A lysine projecting from a loop marked this site on the bacterial UPF0235 protein H2057_03165, offering a binder backbone for hydrogen bonding, a hydrocarbon stem for packing and a charged tip.

Target: MSRRKLQHNLWEELGYPKTIHVRVTPKASRNEICLDTLETGDKRLRVYVTTVPEDGKANKAVLALIAKTLSLSKSSLKIIQGETTRDKVIAINALPPQKQNLTAS

Starting antibody Fv: VH: QVQLVQSGAEVRKPGASVTVSCKTSGYTFTDDGIVWVRQAPGQGLEWMGVIHLKSGETYFAQKFKGRVTLTRDTSTSTVFMELSSLRSDDTAIYYCARAFYDNPNYPHGSTFVFWGQGTLVTVSS VL: DIVMTQSPLSLPVTPGEAASISCRSSQSLKDRFGVSLLDWYLQKPGQSPQLLIYLAMMRYTGVPHRFSGSGSGTEFTLKISRVEAEDVGVYYCMQSLRDTTFGQGTKVEIK

The predicted pose of the binder on its target:
């Protein structure tokens, strides 16, 4: 399974989902997000954070990195599954950016 | 602002068909769905089906299979719901709704964020 | 079909009181990732439905904090911590895991 580096407008690329699925790697050499497509066809983000995997610290770093990467506020993100595991589901409480009434681009 | 604007009220006799349109504006979505929900007088909400705007894929509640046809015109961002072989118990307000916040890993799970104003369809003999 | 059962079906309240609405599904609403696909909608008199809560517990943008959702799997609760006059209407739970279905509705009204 190959993974790809992030493209601009990742939230838009995913279709403005209300949840994202992530696999977290703490103690990484750098903070990084990659898009991963599983054999099932499911899309997942691989999230690398430099922070240690201590209670709450890695989660805070993960949410901060996702918020920055998706151009969202941290307050719009909530871990709803996998609080204490590497596989997490994160809910997004934000509207997609508005586009004017365009027929097609 | 996302808006869904539905066509006006309709009156039909039993056995006829009716078409209700729903025009969306404000966003260009990937393959999001437009759902149809109806509400008989004094009753609750009843999901009828969904059409996906880009692919044209449709899914229907079992009760309505064979009587409901959903089509779309992507150039005008308009969805059409046709209900055939009308009966008096089809008298209801018909709503369209547009989902987004879909989970990309589970595209059939949806949340109906924006709703049309409703279209009253009256079926009377 | 997944059957959604709400309780109570009628809920008269005094303004300022808390209110609680139960929704039970005939089978688990968890998707393959453990997320419960349960929404709550409010239909105010003469209006189209409006989203309150999605994913069992996520408050939609602009929804007052007095509304909260909880539960998972087959049992869900919508709570209103202090009911206001503008909260009257019919509340529906809805599942979207399979062939989307609504609960019967709970009519909240001022007594």
């Amino acid at each position: 399974m190959s993974r790809r580096k992030l493209q601009h407008n990742l939230w838009e690329e995913l279709g403005y989902p209300k949840t994202i699925h992530v696999r977290v790697t703490p103690k990484a050499s750098r903070n990084e997000i990659c898009l991963d497509t599983l054999e099932t066809g499911d899309k997942r983000l691989r999230v690398y954070v430099t922070t240690v995997p201590e209670d709450g610290k890695a989660n805070k770093a993960v949410l901060a990195l996702i918020a920055k990467t998706l151009s969202l506020s941290k307050s719009s993100l909530k871990i709803i599954q996998g609080e204490t595991t590497r596989d997490k589901v994160i809910a997004i409480n934000a509207l997609p950016p508005q586009k004017q009434n365009l027929t097609a681009s | 602002q996302v808006q869904l604007v539905q066509s006006g009220a309709e009156v039909r006799k039993p056995g006829a068909s009716v078409t209700v349109s729903c025009k969306t504006s404000g966003y260009t979505f990937t393959d999001d769905g437009i759902v149809w929900v109806r509400q008989a007088p004094g009753q609750g909400l009843e999901w009828m089906g969904v059409i996906h705007l880009k692919s044209g894929e449709t899914y229907f509640a079992q009760k309505f299979k064979g009587r409901v046809t959903l089509t779309r015109d992507t150039s005008t961002s308009t969805v059409f719901m046709e209900l055939s072989s009308l009966r008096s118990d089809d008298t209801a307000i018909y709503y369209c709704a547009r989902a987004f916040y879909d989970n990309p890993n589970y595209p059939h799970g949806s949340t109906f964020v924006f709703w049309g104003q409703g279209t009253l369809v009256t079926v009377s003999s | 079909d997944i059957v959604m059962t709400q309780s109570p079906l009628s809920l008269p309240v005094t303004p300022g009181e808390a209110a609680s609405i139960s929704c039970r599904s005939s089978q688990s609403l968890k998707d393959r990732f453990g997320v419960s696909l349960l929404d709550w909608y409010l239909q105010k008199p003469g209006q189209s439905p409006q989203l309150l809560i999605y994913l069992a517990m996520m408050r939609y943008t602009g929804v007052p904090h007095r509304f909260s959702g909880s539960g998972s799997g087959t049992e869900f609760t919508l709570k209103i911590s202090r009911v206001e006059a503008e909260d009257v209407g019919v509340y529906y739970c809805m599942q979207s895991l399979r062939d989307t279905t609504f609960g019967q509705g709970t009519k909240v009204e001022i007594k």

That lysine, Lys18, lay between the antibody's CDR-H3 loop and its light chain. Binder residues are labelled heavy or light and numbered sequentially along each chain; unlabelled residues belong to the target. All structures and binding outcomes were computed, and none was measured.

## Design 1

Heavy Y101R, heavy S110D and light R59N together left predicted affinity about unchanged, and the parent sequence was kept. Heavy Arg101 lost the tyrosine's contacts with Lys18 and Ala94, while heavy Gly109 gained a backbone hydrogen bond to Lys18, perhaps compensating. Light Asn59 preserved the backbone bond to Asn93.

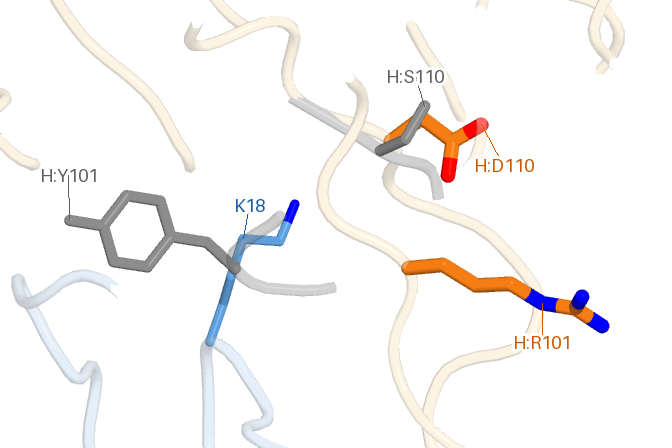
Heavy Y101R and S110D near Lys18, with old side chains gray (overlaid on the new pose), new ones orange and target residues blue. Each close-up shows one of several predicted models, with close polar atoms joined by dashes; the description keeps to bonds found in a majority of the models.

## Design 2

The binder bearing heavy S110L was predicted to perform like the parent sequence, which stayed. Leucine, like serine, only grazed Lys18. The pose shifted, bringing heavy Asp102 and heavy Gly109 into new contacts with that lysine, without net benefit.

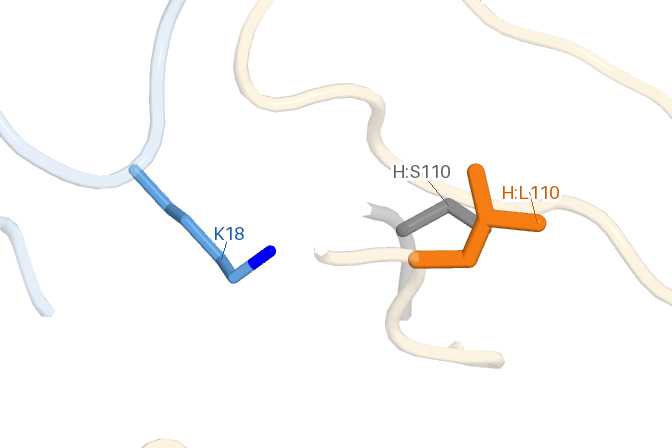
Heavy S110L beside Lys18.

## Design 3

With heavy Y27I, heavy N105Y and light R32N, modelled binding was far inferior to the parent's. No reliable pose emerged. Heavy Asn105 had hydrogen-bonded to the Lys43 backbone, and light Arg32 had formed a salt bridge with Asp42; either loss could have mattered.

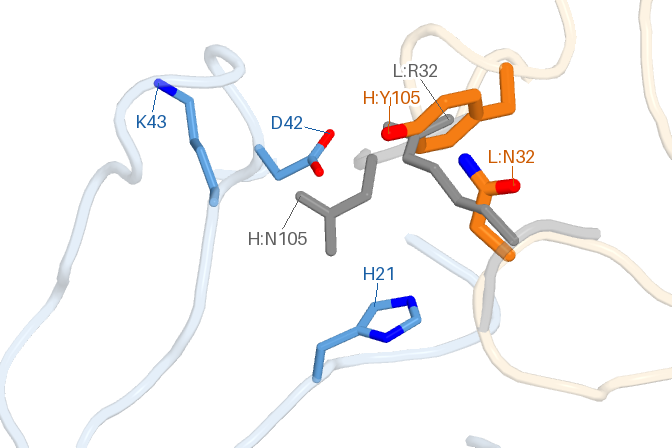
Heavy N105Y and light R32N on the parent's pose, near His21, Asp42 and Lys43.

## Design 4

Applied to the parent sequence, heavy D102M, heavy N105H and light L55Q strongly disfavored predicted binding. The complex could not be placed with confidence. The original residues had met Lys18, Thr19, Asp42 and Lys43, so the damage had several possible sources.

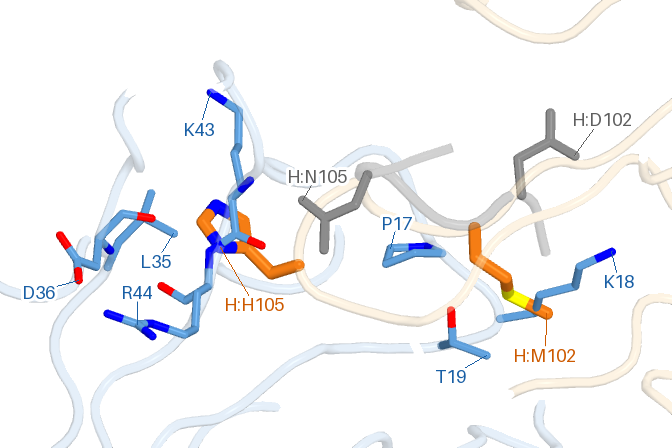
Heavy D102M and N105H on the parent's pose, with target residues including Lys18, Thr19 and Lys43.

## Design 5

Heavy Y101R, heavy N103Q and light Y54S lowered predicted affinity. Both tyrosines had rested against Lys18, and light Tyr54 had also hydrogen-bonded to Ile92 and Asn93. These contacts vanished, as did heavy Asn103's packing on Thr19. Stripping aromatic cover from the lysine plausibly contributed.

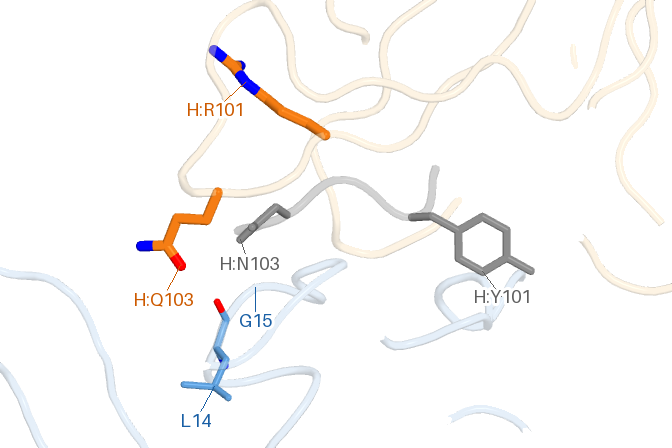
Heavy Y101R and N103Q near Leu14 and Gly15, with the parent overlaid on the new pose.

## Design 6

The binder bearing heavy F114E, light M58L and light T61Y fell far below the parent sequence in the predictions. Its pose was uncertain. Light Met58 had nestled against Lys78, Ala91 and Asn93, whereas the other positions were peripheral. Branched leucine may have fitted poorly, though it was not tested alone.

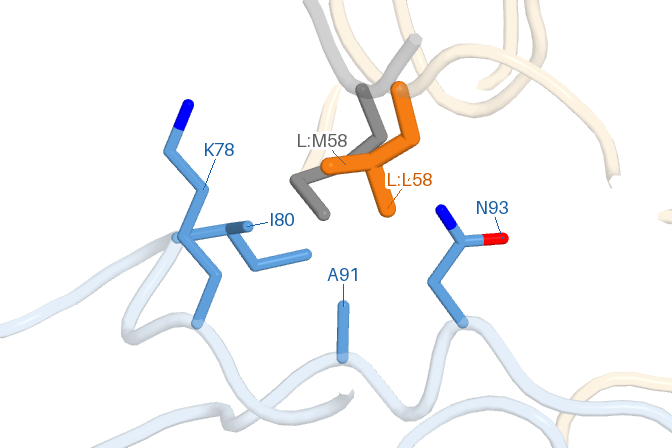
Light M58L among Lys78, Ile80, Ala91 and Asn93.

## Design 7

Set against the parent sequence, the variant with heavy D102I, light R32K and light F33N showed far inferior computed binding. No dependable pose explained this. Lysine kept the charge facing Asp42 but changed its geometry, and asparagine probably could not reproduce light Phe33's packing against His21 and Asp42.

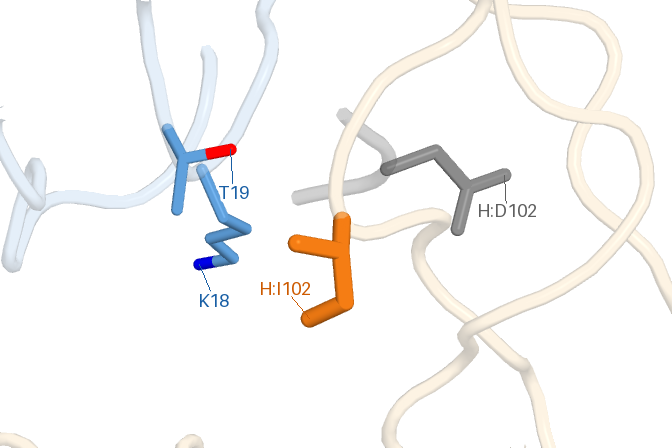
Heavy D102I beside Lys18 and Thr19.

## Design 8

Applied alone, light M58E strongly disfavored predicted binding and left no trustworthy pose. Nearby Lys78 might have seemed a partner for glutamate. Taken with the earlier leucine variant, the result suggested instead that this patch suited a flexible, unbranched, nonpolar side chain.

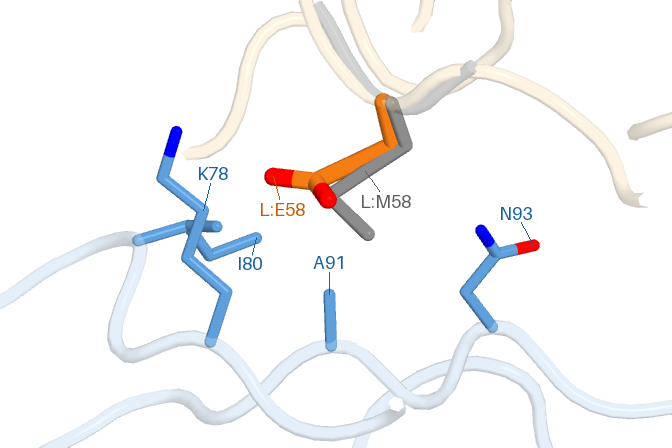
Light M58E on the parent's pose, among Lys78, Ile80, Ala91 and Asn93.

## Design 9

Heavy G26I, light R32Y and light L55D sharply lowered predicted affinity, and the pose was unresolved. Tyrosine could not supply the salt bridge to Asp42, and aspartate put charge where leucine had lain against Lys18 and Thr19. Either might have been costly.

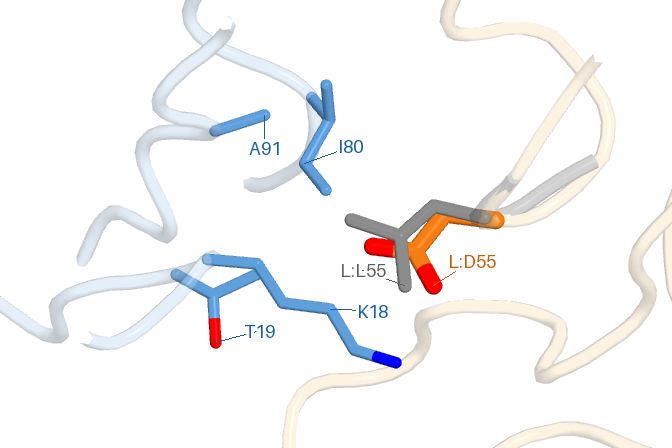
Light L55D on the parent's pose, near Lys18, Thr19, Ile80 and Ala91.

## Design 10

The binder bearing heavy D31H, heavy D102V and light F33L was predicted to outperform the parent sequence, and replaced it. In a shifted pose, heavy Val102 kept the backbone pairing with Lys18 and extended it to Thr19, consistent with valine's preference for extended strands. Heavy His31 reached Gly15, and light Leu33 retained His21 while exchanging Asp42 for Val89. Together these gains apparently outweighed losing heavy Phe100's contact with Leu95 and heavy Thr111's hydrogen bond to Lys18.

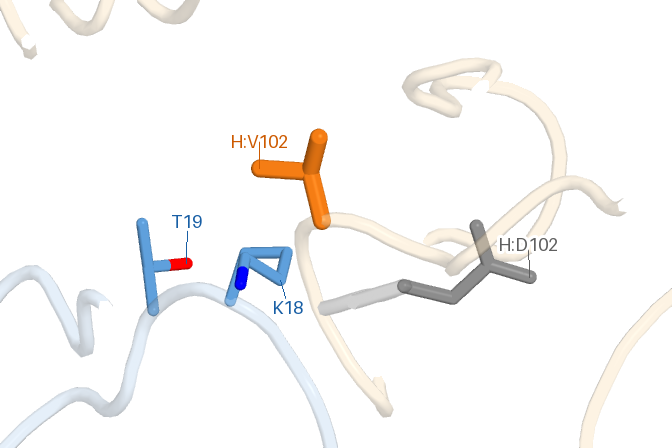
Heavy D102V beside Lys18 and Thr19.

## Design 11

The heavy Y101R variant showed superior modelled binding and became the parent sequence. Arginine kept the backbone bond to Lys18 and added packing against Pro17, although light Tyr60 lost its packing on Leu95. Designs 1 and 5 had included this substitution without gain, so its value probably depended on the surrounding sequence and pose.

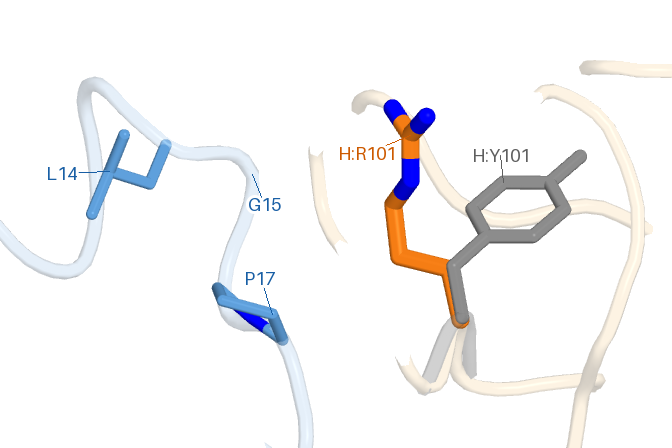
Heavy Y101R near Leu14, Gly15 and Pro17.

## Design 12

Heavy F100Y was neutral for predicted binding and was not retained. Either ring lay against Lys18 and Pro96, and the added hydroxyl found no new partner.

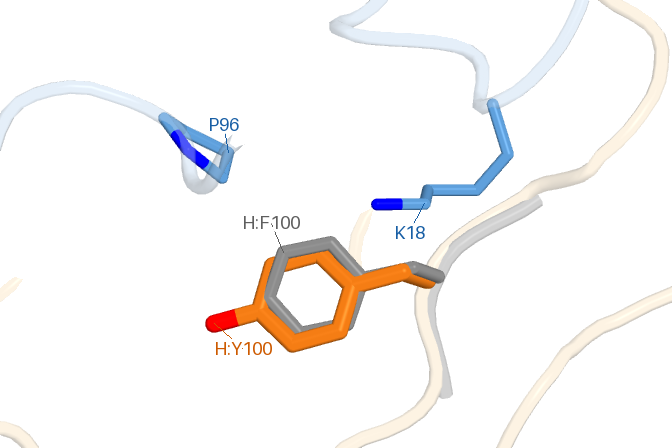
Heavy F100Y with Lys18 and Pro96.

## Design 13

Heavy N103L, heavy P104A and light Y60F raised predicted affinity and were carried forward. Local contacts explained little: alanine kept Pro17 but lost Leu14, and the other new residues only brushed the target. Elsewhere, heavy Tyr27 settled against Gln98 and light Met58 against Asn93, while some CDR-H3 packing on Lys18 and Thr19 disappeared.

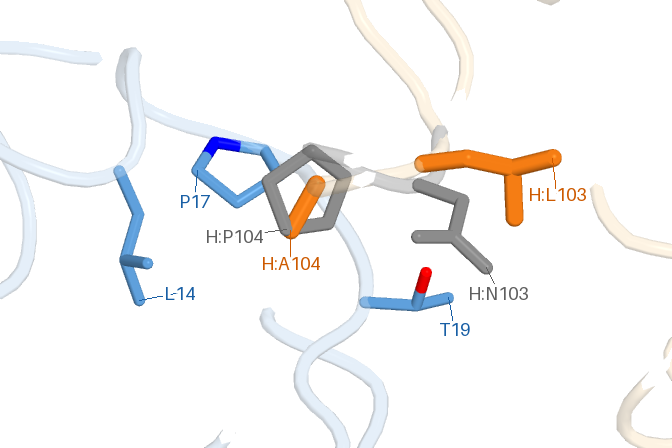
Heavy P104A and N103L near Leu14, Pro17 and Thr19.

## Design 14

The binder bearing heavy F100Y, heavy N105A and light M57L was predicted to underperform the parent sequence by a wide margin. Alanine lost both the packing and the hydrogen bond with Lys43, and light Leu57 lost methionine's hold on Lys78 and Ile80. These seemed likelier causes than the previously neutral tyrosine.

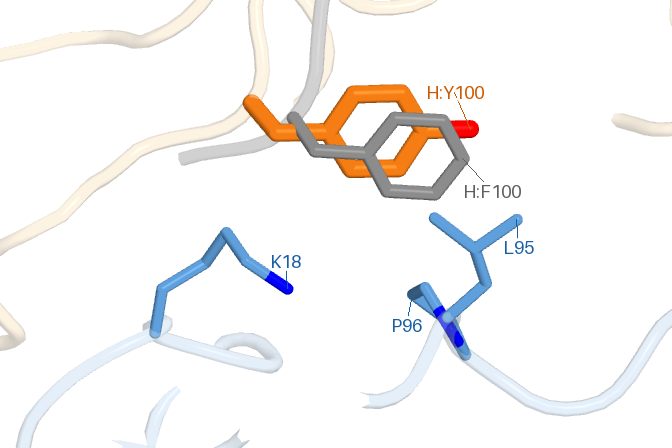
Heavy F100Y near Lys18, Leu95 and Pro96.

## Design 15

With heavy F100Y, heavy N105A and light D99A, computed binding was far inferior to the parent's. The ring still met Leu95 and Pro96, and light position 99 had no persistent target contact before or after. Suspicion again fell on heavy Ala105 and its lost grip on Lys43.

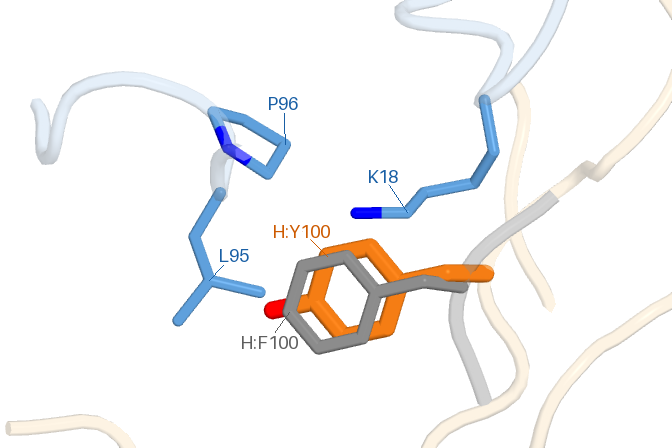
Heavy F100Y with Lys18, Leu95 and Pro96.

## Design 16

Applied to the parent sequence, heavy F100D, heavy N105S and light R32Y strongly disfavored predicted binding. Aspartate gained a salt bridge with Lys18 but abandoned Leu95 and Pro96. Serine kept the hydrogen bond to Lys43 without packing against it, and tyrosine reduced the Asp42 salt bridge to packing. The new ion pair apparently could not repay these losses.

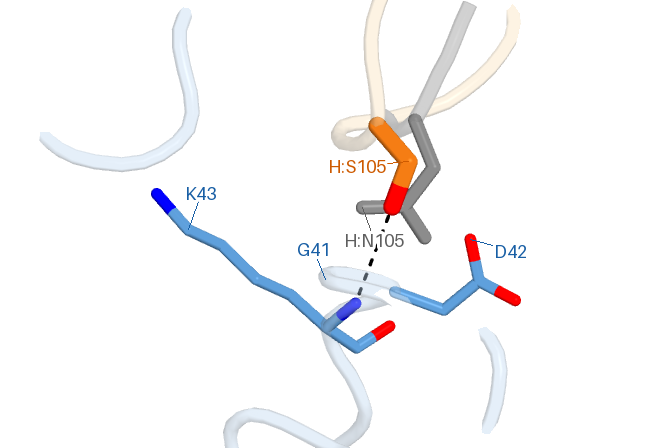
Heavy N105S beside Gly41, Asp42 and Lys43.

## What the site favored

Design 13 was the best overall, with predicted binding far better than at the start. It carried heavy D31H, Y101R, D102V, N103L and P104A, with light F33L and Y60F.

Final sequence: VH: QVQLVQSGAEVRKPGASVTVSCKTSGYTFTHDGIVWVRQAPGQGLEWMGVIHLKSGETYFAQKFKGRVTLTRDTSTSTVFMELSSLRSDDTAIYYCARAFRVLANYPHGSTFVFWGQGTLVTVSS VL: DIVMTQSPLSLPVTPGEAASISCRSSQSLKDRLGVSLLDWYLQKPGQSPQLLIYLAMMRFTGVPHRFSGSGSGTEFTLKISRVEAEDVGVYYCMQSLRDTTFGQGTKVEIK

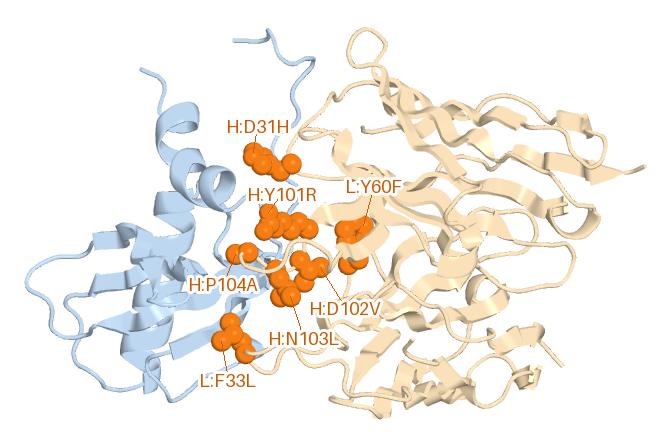
The final complex, with the target pale blue, the binder pale orange and side chains changed from the start as orange spheres.

The predictions favored a CDR-H3 backbone paired with Lys18 and Thr19, best realized with heavy Arg101 and Val102. Around it they favored an aromatic ring at heavy 100 against Leu95 and Pro96, the amide of heavy Asn105 at the Lys43 backbone, light Arg32 opposite Asp42, and light Tyr54 spanning Lys18 and Asn93. Nonpolar side chains suited the target's strands: leucines at light 33 and 55, and flexible methionines at light 57 and 58.

The clearest thing to avoid was negative charge at light 58. Shortening heavy Asn105, replacing light Arg32, making light 55 polar or exchanging either methionine for leucine also accompanied large predicted losses, although only in combination with other substitutions.